Interviewer: The target is heme A synthase from unclassified Candidatus Tokpelaia, possibly a single domain of it: MSFSNKSVMVFALSYPVDVSSFPRKGFDLLLKTDAKERCKLADNHGLPSVDEFLADFRLRRWKKRGIRLQGCITASVIQKCVITAEFIENHITQTVDMIYIPQGSQLAKFFKNEGLQEILLDTKRSDRLEIFEGKEIDVGNIAEEFFELSIDPYPRKRGAFFKRR

The starting minibinder is: SREDLIEDLYIALYVAEALGFNDEMLEEIRLRIERLESGDPSERQLEAVESFLEQFRRAVAFRIARFRRRQ

Structure prediction before any mutation:
Amino acid sequence: MSFSNKSVMVFALSYPVDVSSFPRKGFDLLLKTDAKERCKLADNHGLPSVDEFLADFRLRRWKKRGIRLQGCITASVIQKCVITAEFIENHITQTVDMIYIPQGSQLAKFFKNEGLQEILLDTKRSDRLEIFEGKEIDVGNIAEEFFELSIDPYPRKRGAFFKRR
Amino acid sequence: SREDLIEDLYIALYVAEALGFNDEMLEEIRLRIERLESGDPSERQLEAVESFLEQFRRAVAFRIARFRRRQ
């Protein structure tokens, strides 16, 4: 009994933001999690546990119709050492700087249709531009996607550095 | 519309910077944005921007084609 994660992934985190009613000055958002959400995060991302998860975001209007999402995700997770199989605690800090533009103009349609956002992942920019469809962006889903990208794929018990002071 | 063209020029600037277009292209995009934002552009001025954006899309298409051949 298994589910496909590519076509029917159910996110643990959801916070829809309606673009049409987006405040002129934007807003700040602190996404906290309860134990049920952290359990589903652990399941979704193949982790023994997620002990803490917090996303601290700032949402502002970008140029004419876009929304810029900036902030930081912090998490405490348990992973299994790839060498010793012992559980280790890892602390994650992941920055987010995204520009979301609704599909509607000719260049925006071109950008989306050609898959430019994937091609631009190879650049040195700190921000990323994405074209979206519909009336909402879900910043909870976005936070979960960035969380997945930040998980160490090869956790090792060693690496603690003893430091006086 | 004017607003649509300004948005497209900002997207074009983002793409041009990310893909490493030369400084002359970047400056041209910036100047076109400045003109559309600072005045009440004529229909000819709007058509010139549309033509520029079409040429820009073709330049980007060449860059995309080279990128995909490397994969």

Designer: All structures and binding effects discussed here are computed predictions rather than measurements.

Interviewer: Is the binder's D4E variant going to bind the target worse?

Designer: Yes, it is predicted to bind worse. In the binder's first helix, D4 forms a salt bridge with target R65. Glutamate keeps the charge but only grazes target R65 and G104, so its extra length probably misplaces that charge. The starting design remains the parent.

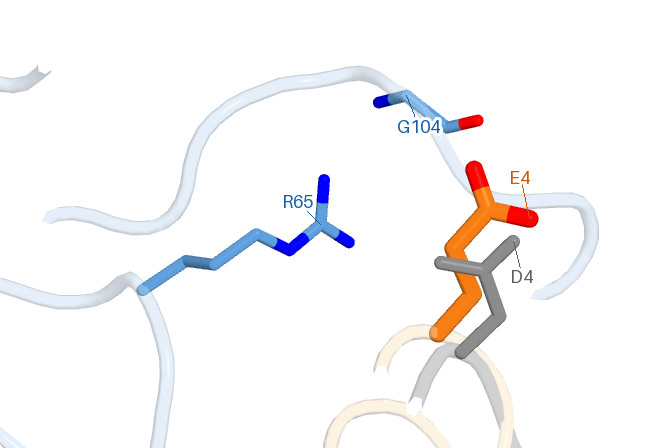
Binder substitution D4E, with the old side chain gray, the new one orange, and target R65 and G104 blue. The close-ups each come from a single predicted structure, whose polar contacts are dashed; the text goes by what most predictions agree on, which may be fewer bonds.

Interviewer: In which direction does A18S push binding?

Designer: Upward, in the prediction. Both alanine and serine at this first-helix position rest against target L120, and binder Y14 now also touches target F111. The hydroxyl gains no hydrogen bond to the target, so the benefit may come from subtly adjusted packing. A18S is carried forward.

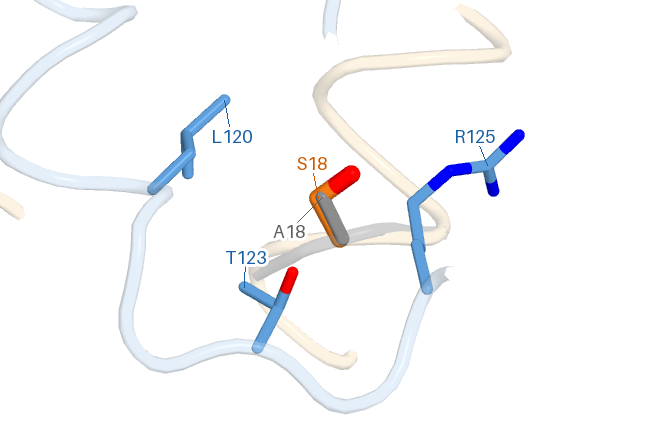
A18S beside target L120, T123 and R125.

Interviewer: Does Y14W compromise recognition of the target?

Designer: Yes, predicted recognition suffers badly. Y14, in the first helix, lies against target F111, L120, R125 and L129 and hydrogen-bonds to the backbone of target D127 and L129. Tryptophan still packs there and bonds to D127, but loses F111 and the L129 bond. Its larger ring apparently cannot reproduce tyrosine's geometry.

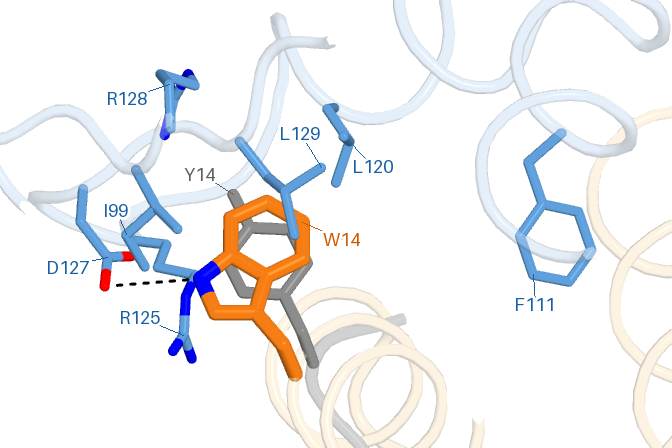
Y14W among target F111, R125, D127 and L129.

Interviewer: Compared with the parent, does E37K improve binding?

Designer: No, modelled binding declines. E37, in the binder's second helix, forms a salt bridge with target K64. Lysine cannot pair with another positive charge and finds no stable contact, which plausibly explains the decline.

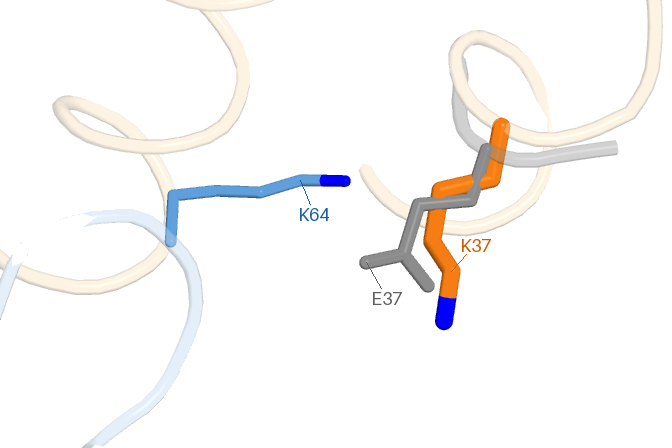
E37K near target K64.

Interviewer: Is the D8E variant going to bind worse?

Designer: Yes, far worse, by prediction. From the first helix, D8 hydrogen-bonds to target S105 and the backbone of target L107. With glutamate, the binder cannot be placed reliably on the target. Those bonds may need aspartate's shorter reach.

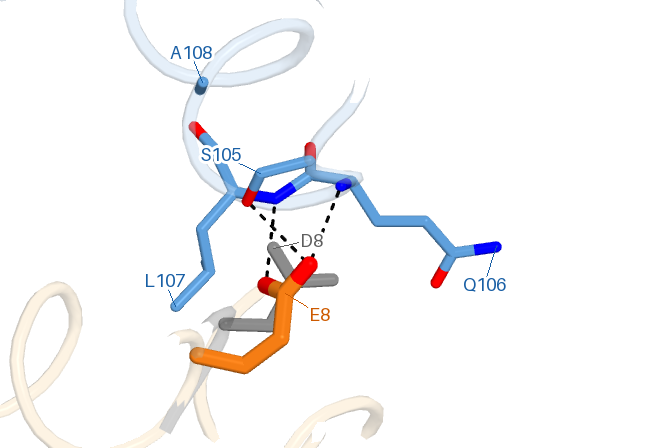
D8E beside target S105, Q106 and L107.

Interviewer: Which way does Y14V push binding?

Designer: Steeply downward, in the model, and no trustworthy bound arrangement emerges. Valine lacks both the ring that packs against the target and the hydroxyl that can bond to its backbone, a likely reason for the drop.

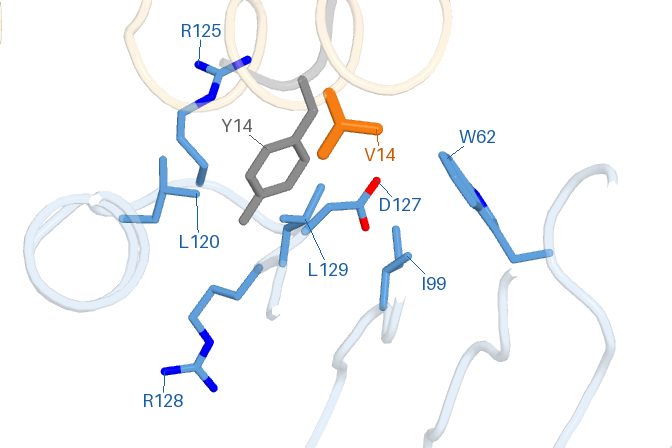
Y14V among target L120, R125, D127 and L129.

Interviewer: Does E37S compromise recognition?

Designer: Yes, predicted recognition is severely compromised. The salt bridge to target K64 disappears, and binder Y14 loses target F111, both as with lysine. That suggests the acid is useful, though the contacts don't explain why neutral serine costs more than a reversed charge.

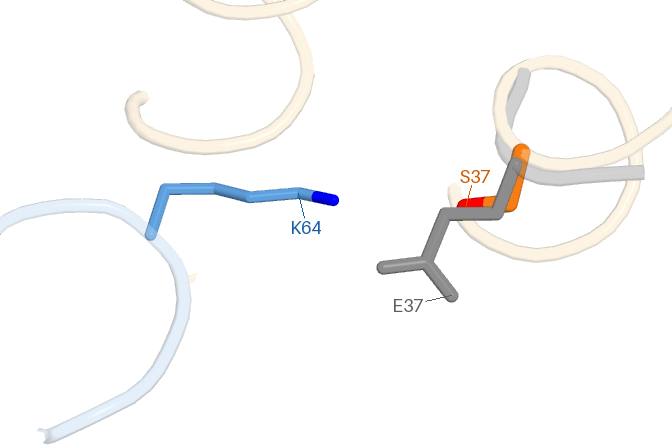
E37S near target K64.

Interviewer: Does the I11V variant bind better than the parent?

Designer: No, computed binding falls sharply. I11, in the first helix, sits against a hydrophobic patch of target I101, L107 and A108. Valine, one carbon smaller, loses I101, while binder Y14 loses target F111 and L120. New contacts elsewhere apparently fail to compensate.

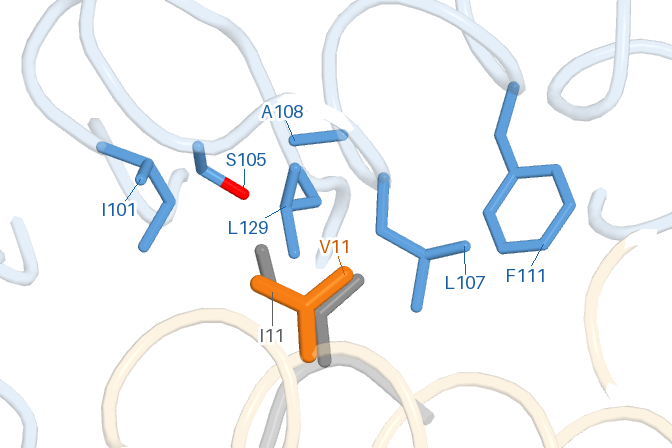
I11V among target I101, L107 and A108.

Interviewer: Will the R68N variant bind worse?

Designer: Yes, it is expected to bind much worse. R68, in the third helix, holds target E114 through a salt bridge and a backbone hydrogen bond. Short, neutral asparagine loses both and only brushes target E118. Binder Y14, S18 and L19 also lose target L120, suggesting a wider shift.

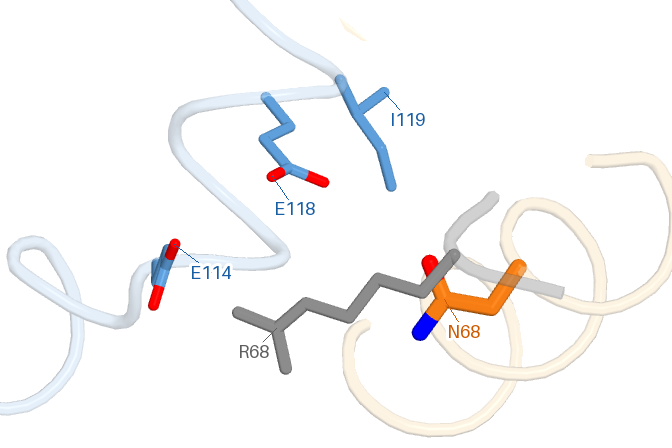
R68N near target E114, E118 and I119.

Interviewer: In which direction does Y14Q move binding?

Designer: Far downward, in the prediction, with no dependable complex to inspect. Glutamine can form hydrogen bonds, but polarity alone seems unable to replace tyrosine's combination of packing and bonding. The parent still carries only A18S.

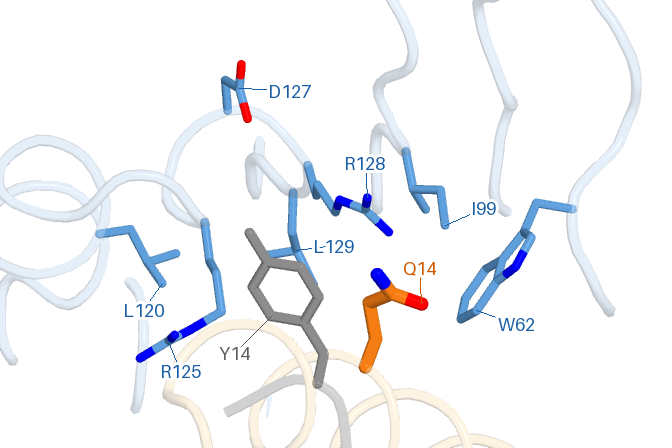
Y14Q among target L120, R125, D127 and L129.

Interviewer: Does R57E compromise recognition of the target?

Designer: No, predicted recognition improves. At this third-helix position, glutamate keeps arginine's packing against target L107 and F110 and adds a hydrogen bond to target Q106. That bond may contribute, as may the change in charge. R57E joins A18S in the parent.

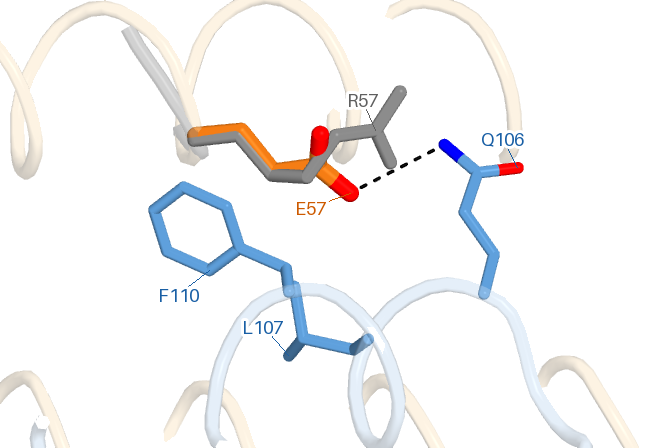
R57E beside target Q106, L107 and F110.

Interviewer: Against that parent, does E3D improve binding?

Designer: No, modelled binding is on a par. Early in the first helix, the parent's E3 only skims target K64 and R65. Aspartate packs against K64 and forms a salt bridge with it, yet brings no clear benefit and is not kept.

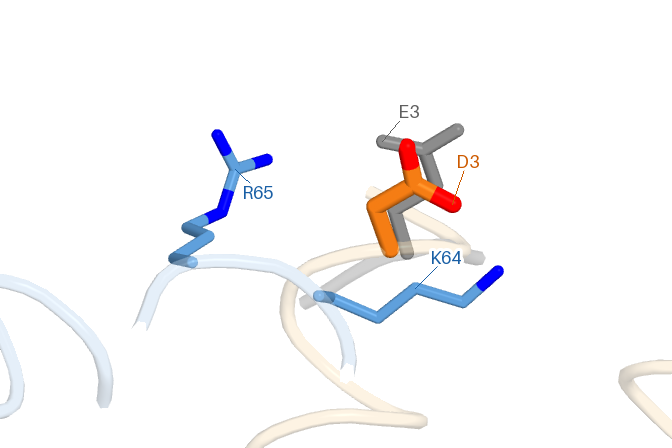
E3D near target K64 and R65.

Interviewer: Is the D8N variant going to bind worse?

Designer: Yes, predicted binding is far weaker. In this parent, D8 hydrogen-bonds to target S105 and the backbone of target Q106 and L107. Asparagine is similar in size but keeps only the L107 bond, suggesting that the network needs a carboxylate's two accepting oxygens.

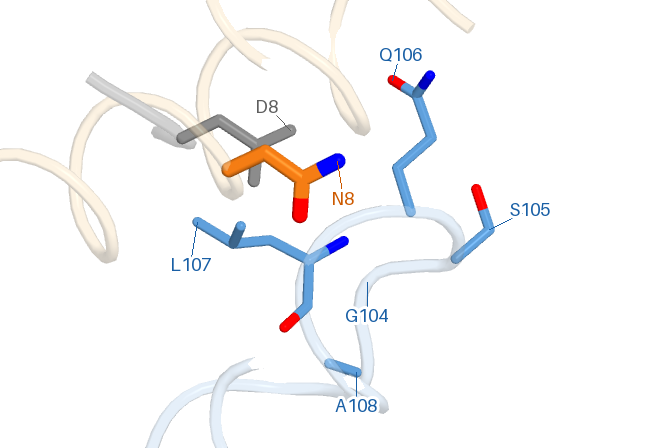
D8N beside target S105, Q106 and L107.

Interviewer: Where does D8W push binding?

Designer: Strongly downward, by prediction, and the binder's placement becomes uncertain. Tryptophan removes the carboxylate and is probably too bulky for the site beside target S105.

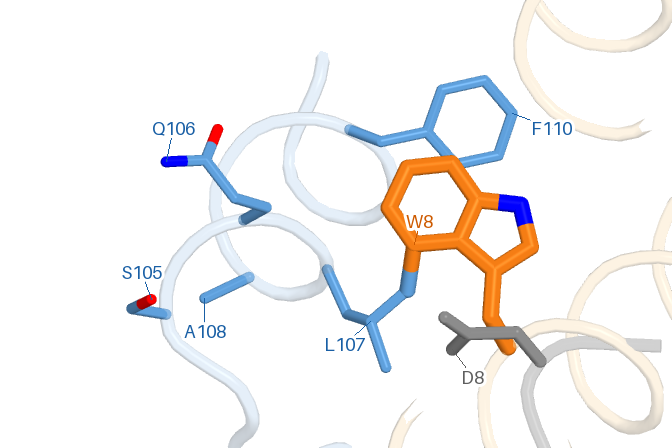
D8W beside target S105, Q106, L107 and F110.

Interviewer: Does E7Q compromise recognition?

Designer: No, computed recognition improves. The parent's E7, in the first helix, hydrogen-bonds to the backbone of target loop residues K64 and R65. Glutamine keeps both bonds and adds packing against R65, although binder I11 loses target I101. A neutral amide may suit this backbone better, despite the positive side chains nearby. E7Q joins the parent.

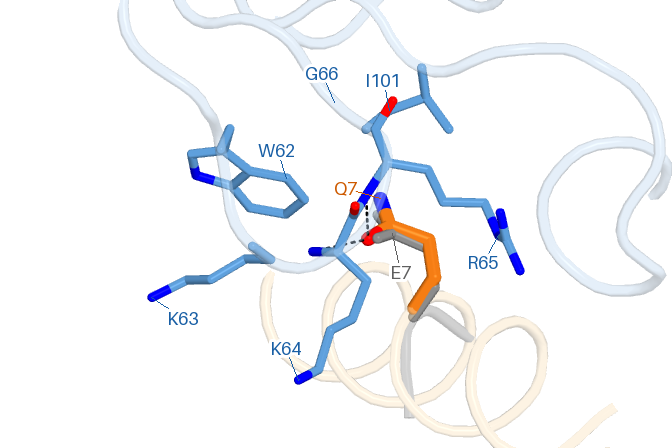
E7Q beside target K63, K64 and R65.

Interviewer: Does Y14W improve binding when made in this parent?

Designer: No, predicted binding declines, though less steeply than before. Tryptophan keeps target F111 this time, which may soften the loss, but it again gives up tyrosine's hydrogen bond to the backbone of target L129.

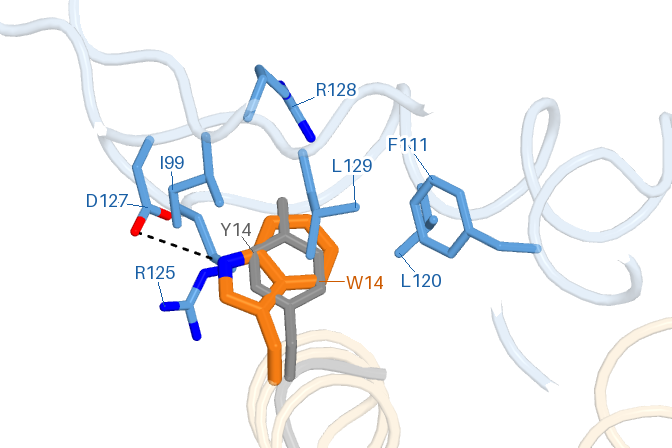
Y14W among target F111, D127, R128 and L129.

Interviewer: Will the L19Y variant bind worse?

Designer: Yes, much worse, in the model. Either side chain at this first-helix position touches target L120. With tyrosine, however, binder Y14 loses that residue and binder V15 loses target L116, so the larger ring may disturb its neighbours' packing.

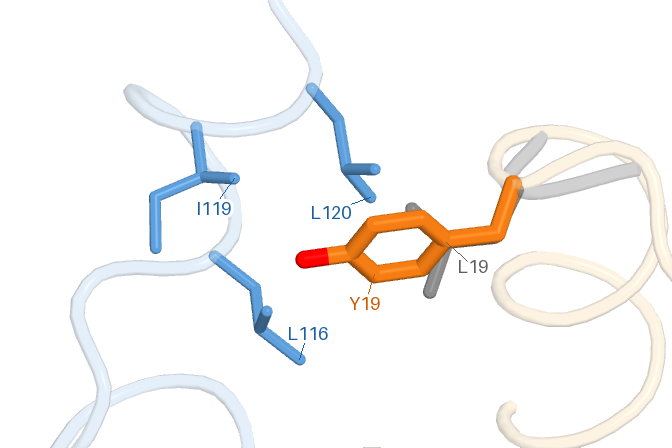
L19Y near target L116, I119 and L120.

Interviewer: In which direction does Y10W push binding?

Designer: Nowhere; predicted binding stays about level. Either ring lies against target W62 and K63, so this first-helix site seems to accommodate a larger aromatic without rewarding it. The parent keeps Y10.

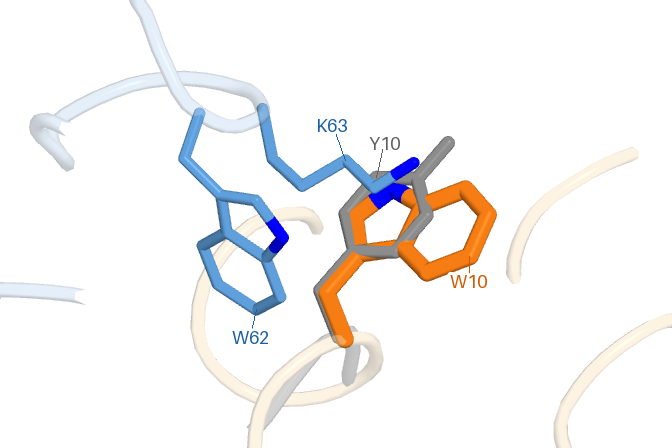
Y10W beside target W62 and K63.

Interviewer: Does I11V compromise recognition in the current parent?

Designer: Yes, predicted recognition is compromised. Valine keeps target L107 but loses target A108, and binder Y14 again loses target F111. The penalty is smaller than before, but both results suggest that valine underfills this patch.

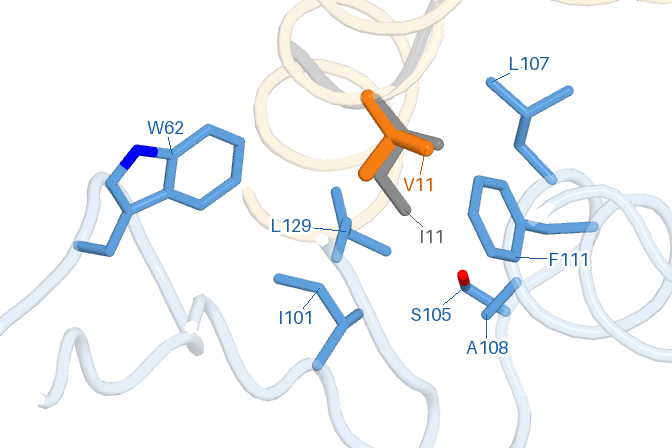
I11V among target L107, A108 and F111.

Interviewer: Which design is best overall?

Designer: The E7Q/A18S/R57E variant, which is predicted to bind far better than the starting design: SREDLIQDLYIALYVAESLGFNDEMLEEIRLRIERLESGDPSERQLEAVESFLEQFERAVAFRIARFRRRQ

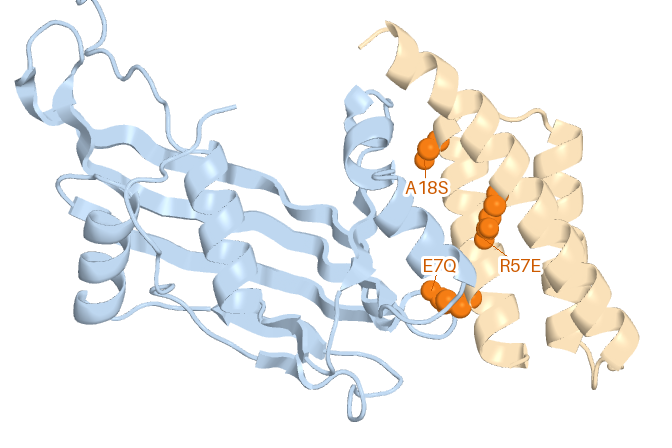
The final complex, with the target pale blue, the binder pale orange, and binder Q7, S18 and E57 as orange spheres.

Interviewer: What does this target want from a binder?

Designer: The predictions favor a first helix that combines precise hydrogen bonds with closely fitted packing. Binder D8 supplies a short carboxylate for target S105 through L107, and binder Y14 supplies a ring for target F111 and L120 along with bonds to the target backbone. Every replacement tried at either position weakens predicted binding. Around them, the favored binder residues are a neutral amide at 7, isoleucine at 11, serine at 18 and leucine at 19, with either tyrosine or tryptophan at 10.

On the other helices, the predictions favor glutamate at 37 near target K64, glutamate at 57 against target L107 and F110, and arginine at 68 for target E114. Those preferences are clearer than their causes, since the final model does not retain the salt bridges of binder E37 and R68 or the hydrogen bond of binder E57.

They argue against lengthening the binder's acids at 4 and 8, shortening its side chains at 11 and 68, or putting a bulky ring at 19. A new salt bridge, as at binder position 3, does not by itself strengthen predicted binding.